# Substitutions in an antibody Fv modelled against a TRASH domain

The target was a TRASH domain-containing protein from unclassified Desulfobacteraceae, possibly a single domain of it. The binding site combined a charged helical turn, an adjoining strand and a C-terminal helix. Structures, and the effect of each change on binding, were computed rather than measured.

Target sequence: MIFLKLLFFGTAFFFGYRIVKPWLSKHISIHISNGNKEEIEDVMVKDPCCETYFPKRDGVYAHIRGQDFYFCSKECRDKYLETLK

Starting Fv: VH: EVQLVESGGALVQPGRSLRLSCAASGFTFSDYEMHWVRQAPGKGLEWVSGIKRSGRPKGYADSVKGRFTISRDNAKNSLYLQVNSLRAEDTALYYCVKDGPVEVGDYYIEGSMDYWGQGTLVTVSS VL: DIVMTQFPLSLPVTPGEPASISCRSSQSLSSTSGLTYLDWYLQKPGQSPQLLIYLVSNRFSGVPDRFSGSGSGTDFTLKISRVEAEDVGVYYCMQHFSEETFGQGTRLEIK

Modelled complex:
């Protein structure tokens, strides 16, 4: 029970940290933590355009105005970006 | 610093198989899609395959479908390409390639190949 | 598959002069978002390819501002305002609107 909670908290902080890094350009400061990165179980997320649920790691990524988004397809990402114009 | 180091290329006879590997470091490997791109000697670039973070393949070039299999091991920060039934036209330098994302205005989006390894040479000759 | 056609295939230039490389796609690379999925890569002699320009006109980190990209629809251009010796290599356009394909490459040489 305790290590499952630690995995959950570690995953949440690690995802937040990792997603912010791509925002900083080519020399994204990837935190190299040998041996502390655990394989994350896939999380279901909702596409903000079509509202379909899908595995996060299968998703199309975008960082949009300070927030991370995952889309079920490139077409959905492009439709969502269109609505922000 | 992003580093991609390929290995497993060799001189082999037609019909043989090889397993190409790519060791990734300097970034959180499991957060990024990856590609294999090849370059025949003196020729241009050819996309071979890509892979999602999940390990689900994004696809294969028609020239390699049914013969090549892309895979990844996120726990080992490694990308793989199983190359079967090799032909003379598969002779190439095989690059391990990281997918974006890249900044456009207020967005960061995927699709651009921002870091490339040095390649591993596969030579298919009788 | 989207076919990418580059011209010229060989481009000898005098140092300090401008250079222009064209790329044409067999279909539009533009999405409804306004994004156009066309990148340029440079492969210097003996080196791996490197990202130069992404999404038509955006310079990748560390790329000098003498490089610029433009175009729309199916026609794209990479320009170098003043060619330097370090610019020698093969330039590739690449589309990622659909399954990735590259142009044949344009070899830029100092004459």
């Amino acid at each position: 029970m305790i290590f499952l909670k630690l995995l959950f908290f570690g995953t949440a902080f690690f995802f937040g940290y990792r997603i912010v890094k791509p925002w900083l350009s080519k020399h994204i400061s990837i935190h190299i933590s040998n041996g502390n990165k655990e394989e994350i179980e896939d999380v279901m997320v909702k596409d903000p355009c079509c509202e379909t649920y899908f595995p996060k790691r299968d998703g199309v990524y975008a960082h949009i105005r300070g927030q991370d988004f995952y889309f079920c397809s490139k077409e959905c990402r492009d439709k969502y970006l269109e609505t922000l114009k | 610093e992003v580093q991609l180091v390929e290995s497993g290329g060799a001189l082999v006879q037609p019909g043989r198989s090889l397993r190409l590997s790519c060791a990734a470091s300097g970034f959180t490997f499991s957060d990024y899609e990856m590609h294999w791109v090849r370059q025949a000697p003196g020729k241009g670039l050819e996309w071979v395959s890509g892979i999602k973070r999940s390990g689900r393949p994004k696809g294969y070039a028609d020239s390699v479908k049914g013969r090549f299999t892309i895979s990844r091991d996120n726990a080992k920060n490694s990308l793989y390409l199983q190359v079967n039934s090799l032909r003379a036209e598969d002779t190439a330098l095989y690059y391990c390639v990281k997918d974006g994302p890249v900044e456009v205005g207020d967005y960061y989006i995927e699709g651009s190949m921002d870091y490339w390894g040095q390649g591993t040479l596969v030579t298919v000759s009788s | 598959d989207i076919v990418m056609t580059q011209f010229p295939l060989s481009l000898p230039v005098t140092p300090g002069e401008p250079a222009s490389i064209s790329c044409r796609s067999s279909q539009s690379l533009s999405s409804t978002s306004g994004l156009t999925y066309l990148d340029w890569y440079l492969q210097k002699p003996g080196q791996s390819p490197q990202l130069l320009i992404y999404l038509v006109s955006n310079r990748f980190s560390g790329v000098p501002d003498r490089f610029s990209g433009s175009g729309s629809g199916t026609d794209f251009t990479l320009k170098i305002s003043r060619v330097e010796a370090e610019d020698v290599g093969v330039y590739y356009c690449m589309q990622h609107f659909s399954e990735e394909t590259f142009g044949q490459g344009t070899r830029l040489e100092i004459k």

Numbering is sequential along each chain. Binder residues are marked VH or VL, and unmarked residues belong to the target. Initially, CDR-H2 met the turn at R57 and D58, CDR-H3 followed the strand from Y61 to R65, and the VL loops faced the helix beginning at K74. Each design was compared with its parent sequence, the best obtained up to that point.

## VL S33T

Predicted binding by the VL S33T variant trailed that of the parent sequence. In CDR-L1, the serine had rested against D78 and L81, with a backbone hydrogen bond to K85. Threonine touched only E82 in a shifted pose, and VL Y37 no longer packed against D78, suggesting that the added branch displaced the loop.

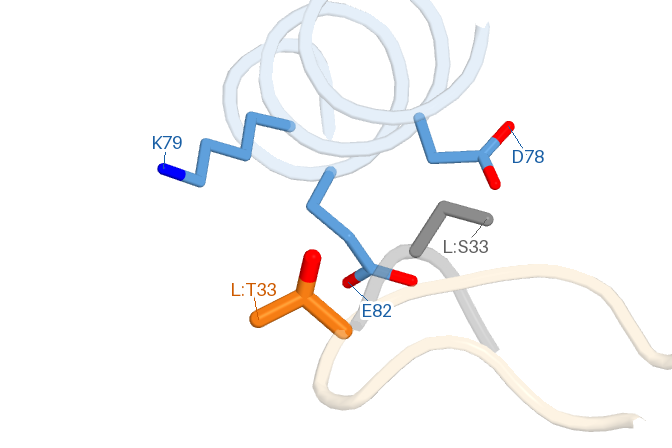
VL S33T near D78, K79 and E82, with the old side chain gray, the new one orange and target residues blue. Throughout, dashed lines are the polar contacts of just the one model drawn; the text counts only contacts that most of the models share.

## VH R53H

Under VH R53H, predicted affinity fell sharply. This CDR-H2 arginine had lain against R57 and hydrogen-bonded to the G59 backbone. No reliable pose emerged with histidine, which may have been too short to serve the same role.

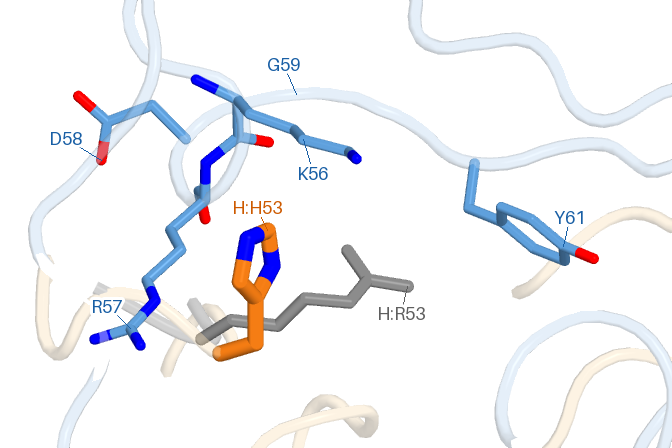
VH R53H overlaid on the earlier pose, near R57, G59 and Y61.

## VL G34V

Against the target, the VL G34V variant was predicted to outperform the parent sequence. The CDR-L1 glycine had only grazed K85, whereas valine packed against L81 and E82, plausibly supplying a nonpolar surface that the helix had lacked as a partner. The pose shifted, and VL T32 took over packing against D78 from VL S31 and VL S33. The substitution was carried forward.

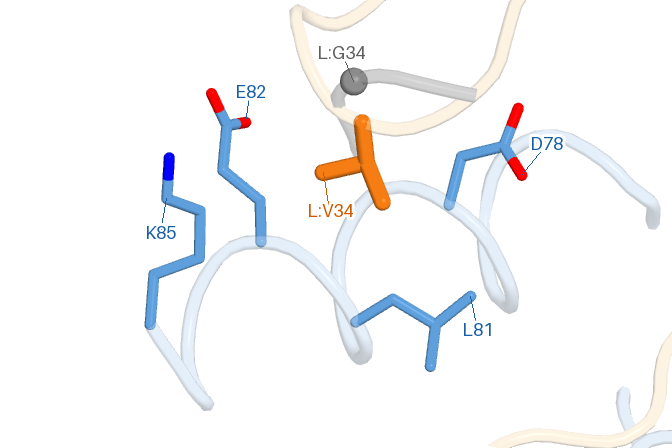
VL G34V beside D78, L81, E82 and K85.

## VH R53L

With VH R53L, the binder was predicted to engage the target less readily. Leucine kept the packing against R57 and added a backbone hydrogen bond to it, but the bond to G59 was lost. As the pose moved, VH I109 reached A62 and VH P101 left Y61. Nonpolar contact apparently could not replace arginine's polar tip.

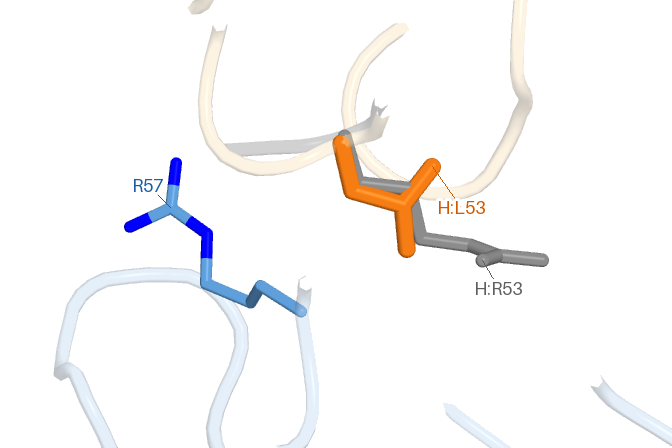
VH R53L beside R57.

## VH R53Y

Modelled binding by the VH R53Y variant fell short of the parent sequence. Tyrosine settled against Y70 instead of R57 and G59, shifting the pose. VH K52 switched its hydrogen bond from the D58 backbone to that of G59, and VH S54 lost its bonds to R57 and D58. The arginine therefore seemed to help position CDR-H2.

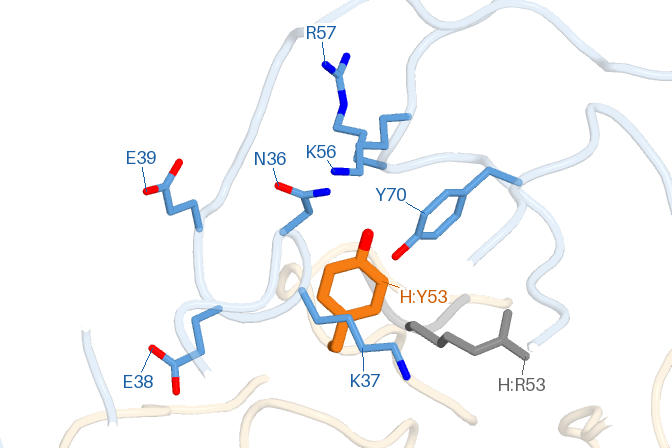
VH R53Y with K56, R57 and Y70 among the surrounding residues.

## VH E103K, VH E110S and VL Y37D

Under VH E103K, VH E110S and VL Y37D together, predicted affinity declined. VH position 103 made no stable contact with either residue. VH S110 kept the hydrogen bond to the Y61 backbone and gained one to R77, but gave up packing against V60 and Y61.

VL Y37 had packed against K74 and D78 and hydrogen-bonded to R77 and D78. Aspartate formed a salt bridge with R77 but placed a negative charge near D78, a possible source of repulsion. The bridge from VH D106 to R65 also disappeared. The loss could not be assigned to any one substitution.

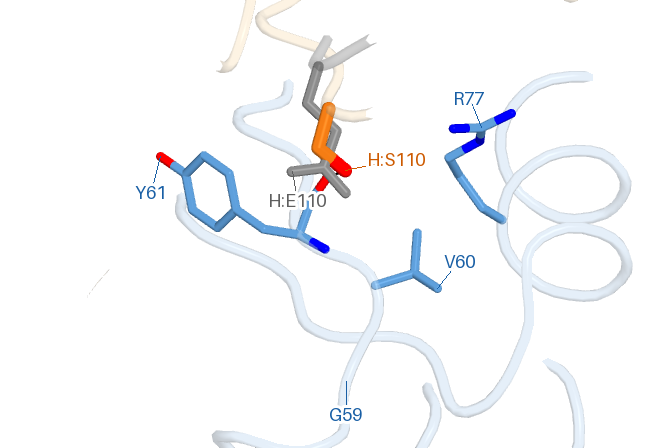
VH E110S near V60, Y61 and R77.

## VH K52F

The VH K52F variant was predicted to perform worse than the parent sequence. Phenylalanine still touched D58 but could not reproduce the lysine's hydrogen bond to its backbone. The backbone pairing of VH S54 with R57 and some CDR-H3 packing were also lost, suggesting that the ring fitted this polar turn poorly.

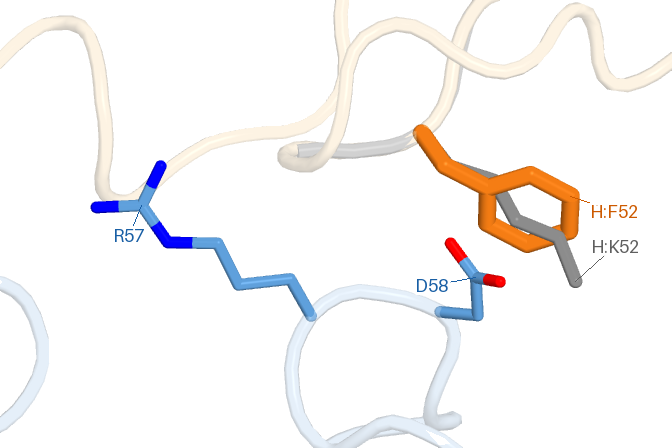
VH K52F beside R57 and D58.

## VL L35Y

With VL L35Y, the binder was predicted to bind far less readily. Both side chains packed against L81, so that contact did not explain the drop. VH Y107 gained a hydrogen bond to R65, but VH D106 lost its salt bridge there and VL Y37 left K74. The larger ring may have disturbed the neighbouring loops.

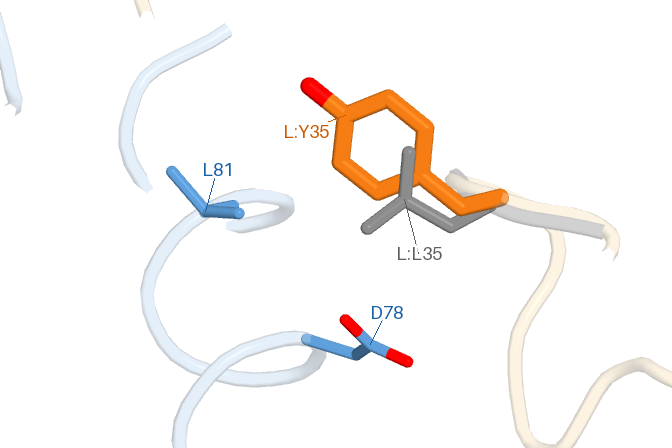
VL L35Y beside D78 and L81.

## VH P101V

Predicted binding by the VH P101V variant surpassed that of the parent sequence. Valine, like proline, packed against Y61, and VL S33 gained a hydrogen bond to K85. These contacts did not clearly account for the improvement, although removing proline may have let CDR-H3 settle more comfortably. This design became the parent sequence.

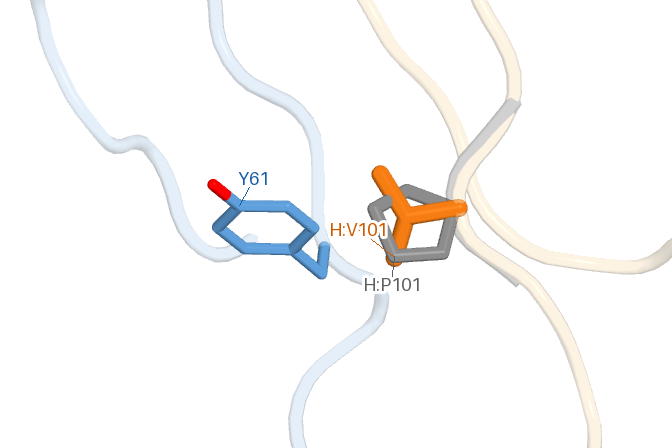
VH P101V beside Y61.

## VH S54D, VH R56Y and VH V101Y

Under VH S54D, VH R56Y and VH V101Y, computed affinity dropped steeply. VH S54 had hydrogen-bonded to R57 and D58, and VH R56 had formed a salt bridge with D58. Their replacements merely packed against R57, while VH Y101 remained on Y61. VH R53 also lost its hold on R57 and G59. New salt bridges from VH K52 to D58 and from VH E110 to R77 did not compensate. Disruption of the CDR-H2 network was a likely cause, though the substitutions were not separated.

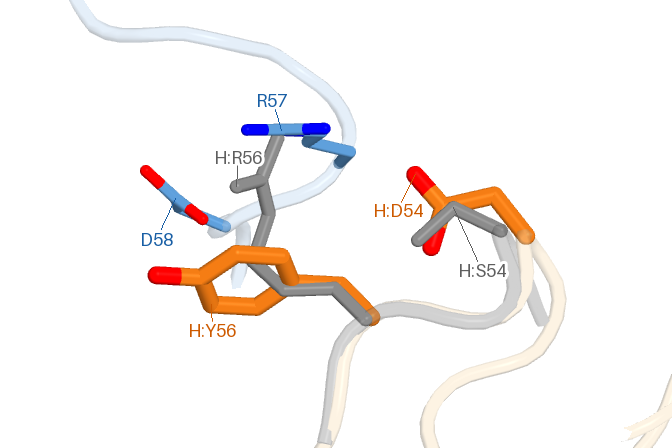
VH S54D and VH R56Y near R57 and D58.

## VL S33E

The VL S33E variant was predicted to perform on par with the parent sequence and was not retained. Glutamate made no lasting contact, so the serine's hydrogen bond to K85 appeared dispensable.

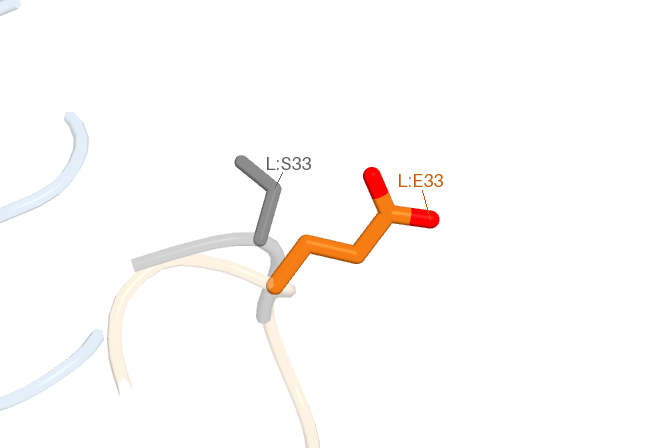
VL S33E, with no target residue close enough to be drawn.

## VH K52L, VH Y108F and VH E110R

With VH K52L, VH Y108F and VH E110R, the binder was predicted to bind much less readily. The original residues had hydrogen-bonded to the backbones of D58, H63 and Y61, respectively. Leucine removed a donor, and arginine reversed a charge near R77, but no dependable pose was obtained to test either explanation.

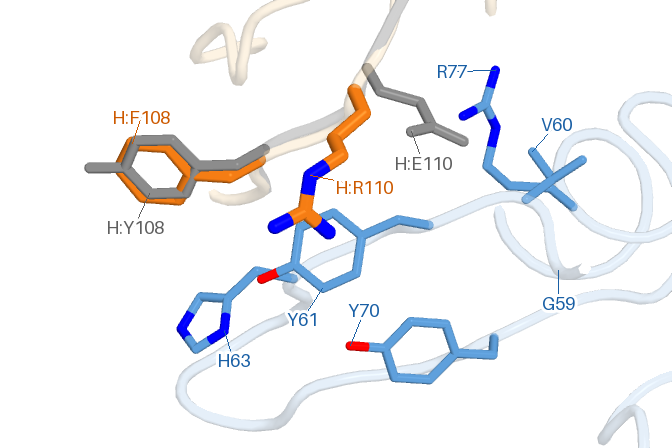
VH E110R and VH Y108F overlaid on the earlier pose, near Y61, H63 and R77.

## VH E33F

Predicted binding by the VH E33F variant resembled that of the parent sequence. The CDR-H1 glutamate had brushed G59, and phenylalanine made only marginal contact with R57, D58 and G59. The VH E110 backbone gained a hydrogen bond to R77, while VH K52 lost its bond to D58. The parent sequence was kept.

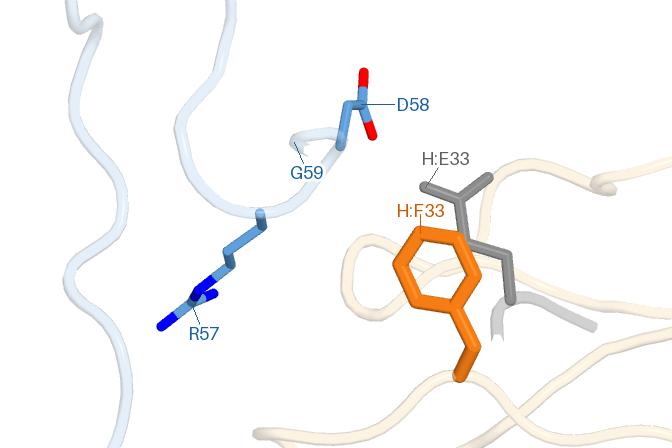
VH E33F beside R57, D58 and G59.

## VL F97Y

Under VL F97Y, predicted affinity held steady, and the substitution was not adopted. This CDR-L3 position went from slight contact with K74 to a hydrogen bond made through its own backbone. The added hydroxyl found no target partner.

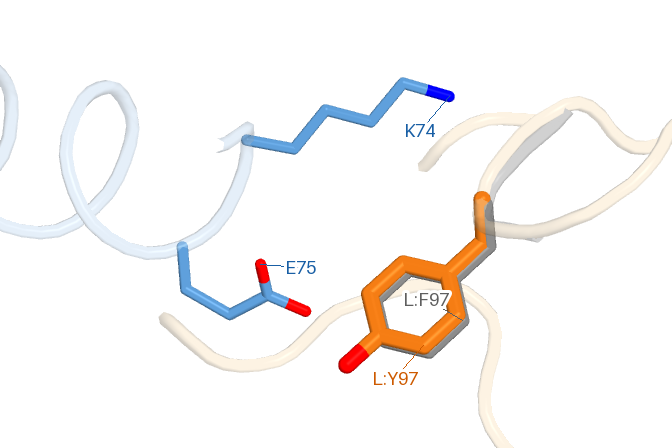
VL F97Y near K74 and E75.

## VH E33F, VH G105E and VH E110S

The variant combining VH E33F, VH G105E and VH E110S was predicted to perform better than the parent sequence. VH F33 now packed against D58. In CDR-H3, VH E105 formed a salt bridge with K85, where glycine had made no stable contact. VH S110 traded packing against Y61 for backbone pairing with it and hydrogen bonds to R77. VH R53 extended its contacts to K56 and Y70, while VH K52 lost its bond to D58.

VH E33F had been neutral alone, and VH E110S had appeared in a weaker combination, so the gain could not be credited to a single change. All three substitutions were carried forward.

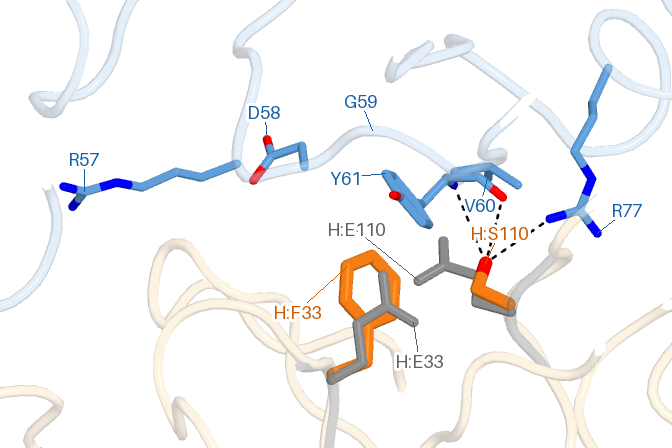
VH E110S and VH E33F near D58, Y61 and R77.

## VH D31S

With VH D31S, the binder was predicted to bind much as before. Neither residue at this CDR-H1 position made persistent contact with the target, and aspartate was kept.

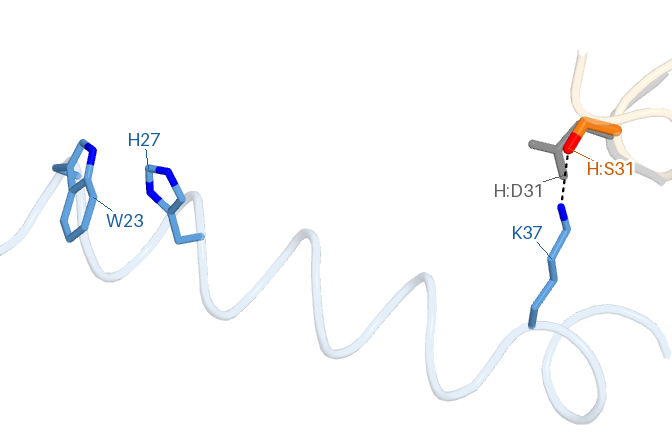
VH D31S with W23, H27 and K37.

## VH S54R, VL L35F and VL Y37N

Predicted binding by the variant carrying VH S54R, VL L35F and VL Y37N fell far below that of the parent sequence. The substitutions replaced the serine bonded to R57 and D58, the leucine against L81, and the tyrosine spanning K74, R77 and D78. Both ends of the interface may have been disturbed, but no reliable pose was available to show how.

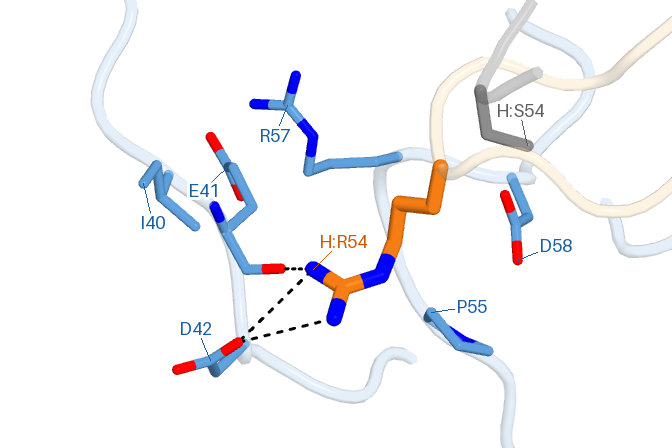
VH S54R with D42, R57 and D58 among the nearby residues.

## Final design and preferences of the target

The best design carried VH E33F, P101V, G105E and E110S, together with VL G34V. Its interface was modelled with confidence, and its predicted binding far exceeded that of the starting Fv.

Final Fv: VH: EVQLVESGGALVQPGRSLRLSCAASGFTFSDYFMHWVRQAPGKGLEWVSGIKRSGRPKGYADSVKGRFTISRDNAKNSLYLQVNSLRAEDTALYYCVKDGVVEVEDYYISGSMDYWGQGTLVTVSS VL: DIVMTQFPLSLPVTPGEPASISCRSSQSLSSTSVLTYLDWYLQKPGQSPQLLIYLVSNRFSGVPDRFSGSGSGTDFTLKISRVEAEDVGVYYCMQHFSEETFGQGTRLEIK

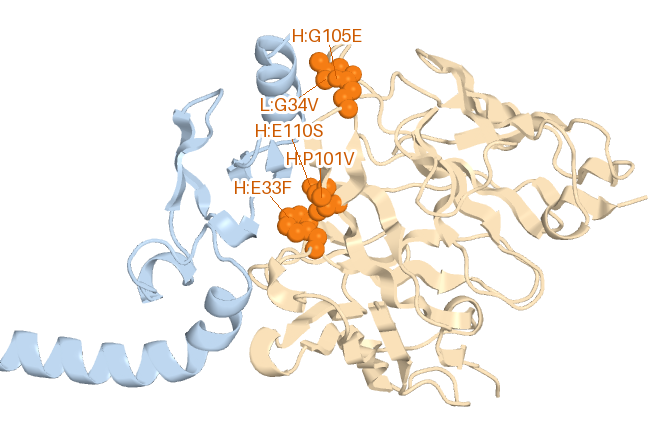
The final complex, with the target pale blue, the binder pale orange and substituted side chains as orange spheres.

At the R57–G59 turn, the predictions favored a polar, largely basic CDR-H2. Arginine at VH 53 outperformed every replacement tried, and lysine at VH 52 was preferred to phenylalanine. VH S54 hydrogen-bonded to R57 and D58, and VH R56 formed salt bridges with D42 and D58, although neither was varied alone.

Along the strand, the favored design paired the backbones of VH Y108 and VH S110 with H63 and Y61, and valine was preferred to proline at VH 101. VH Y107 covered I64 and L81, VH I109 lay against R77, and the acidic VH E105 and VH D106 met K85 and R65.

On the helix, the predictions favored aliphatic side chains against L81, namely VL V34 and VL L35, with VL Y37 hydrogen-bonding to R77 and D78. They argued against aromatic or aliphatic replacements at VH 52 and 53, a ring at VL 35 and, in the starting context, threonine at VL 33. Short polar residues at VL 37 were also disfavored, though only in combinations.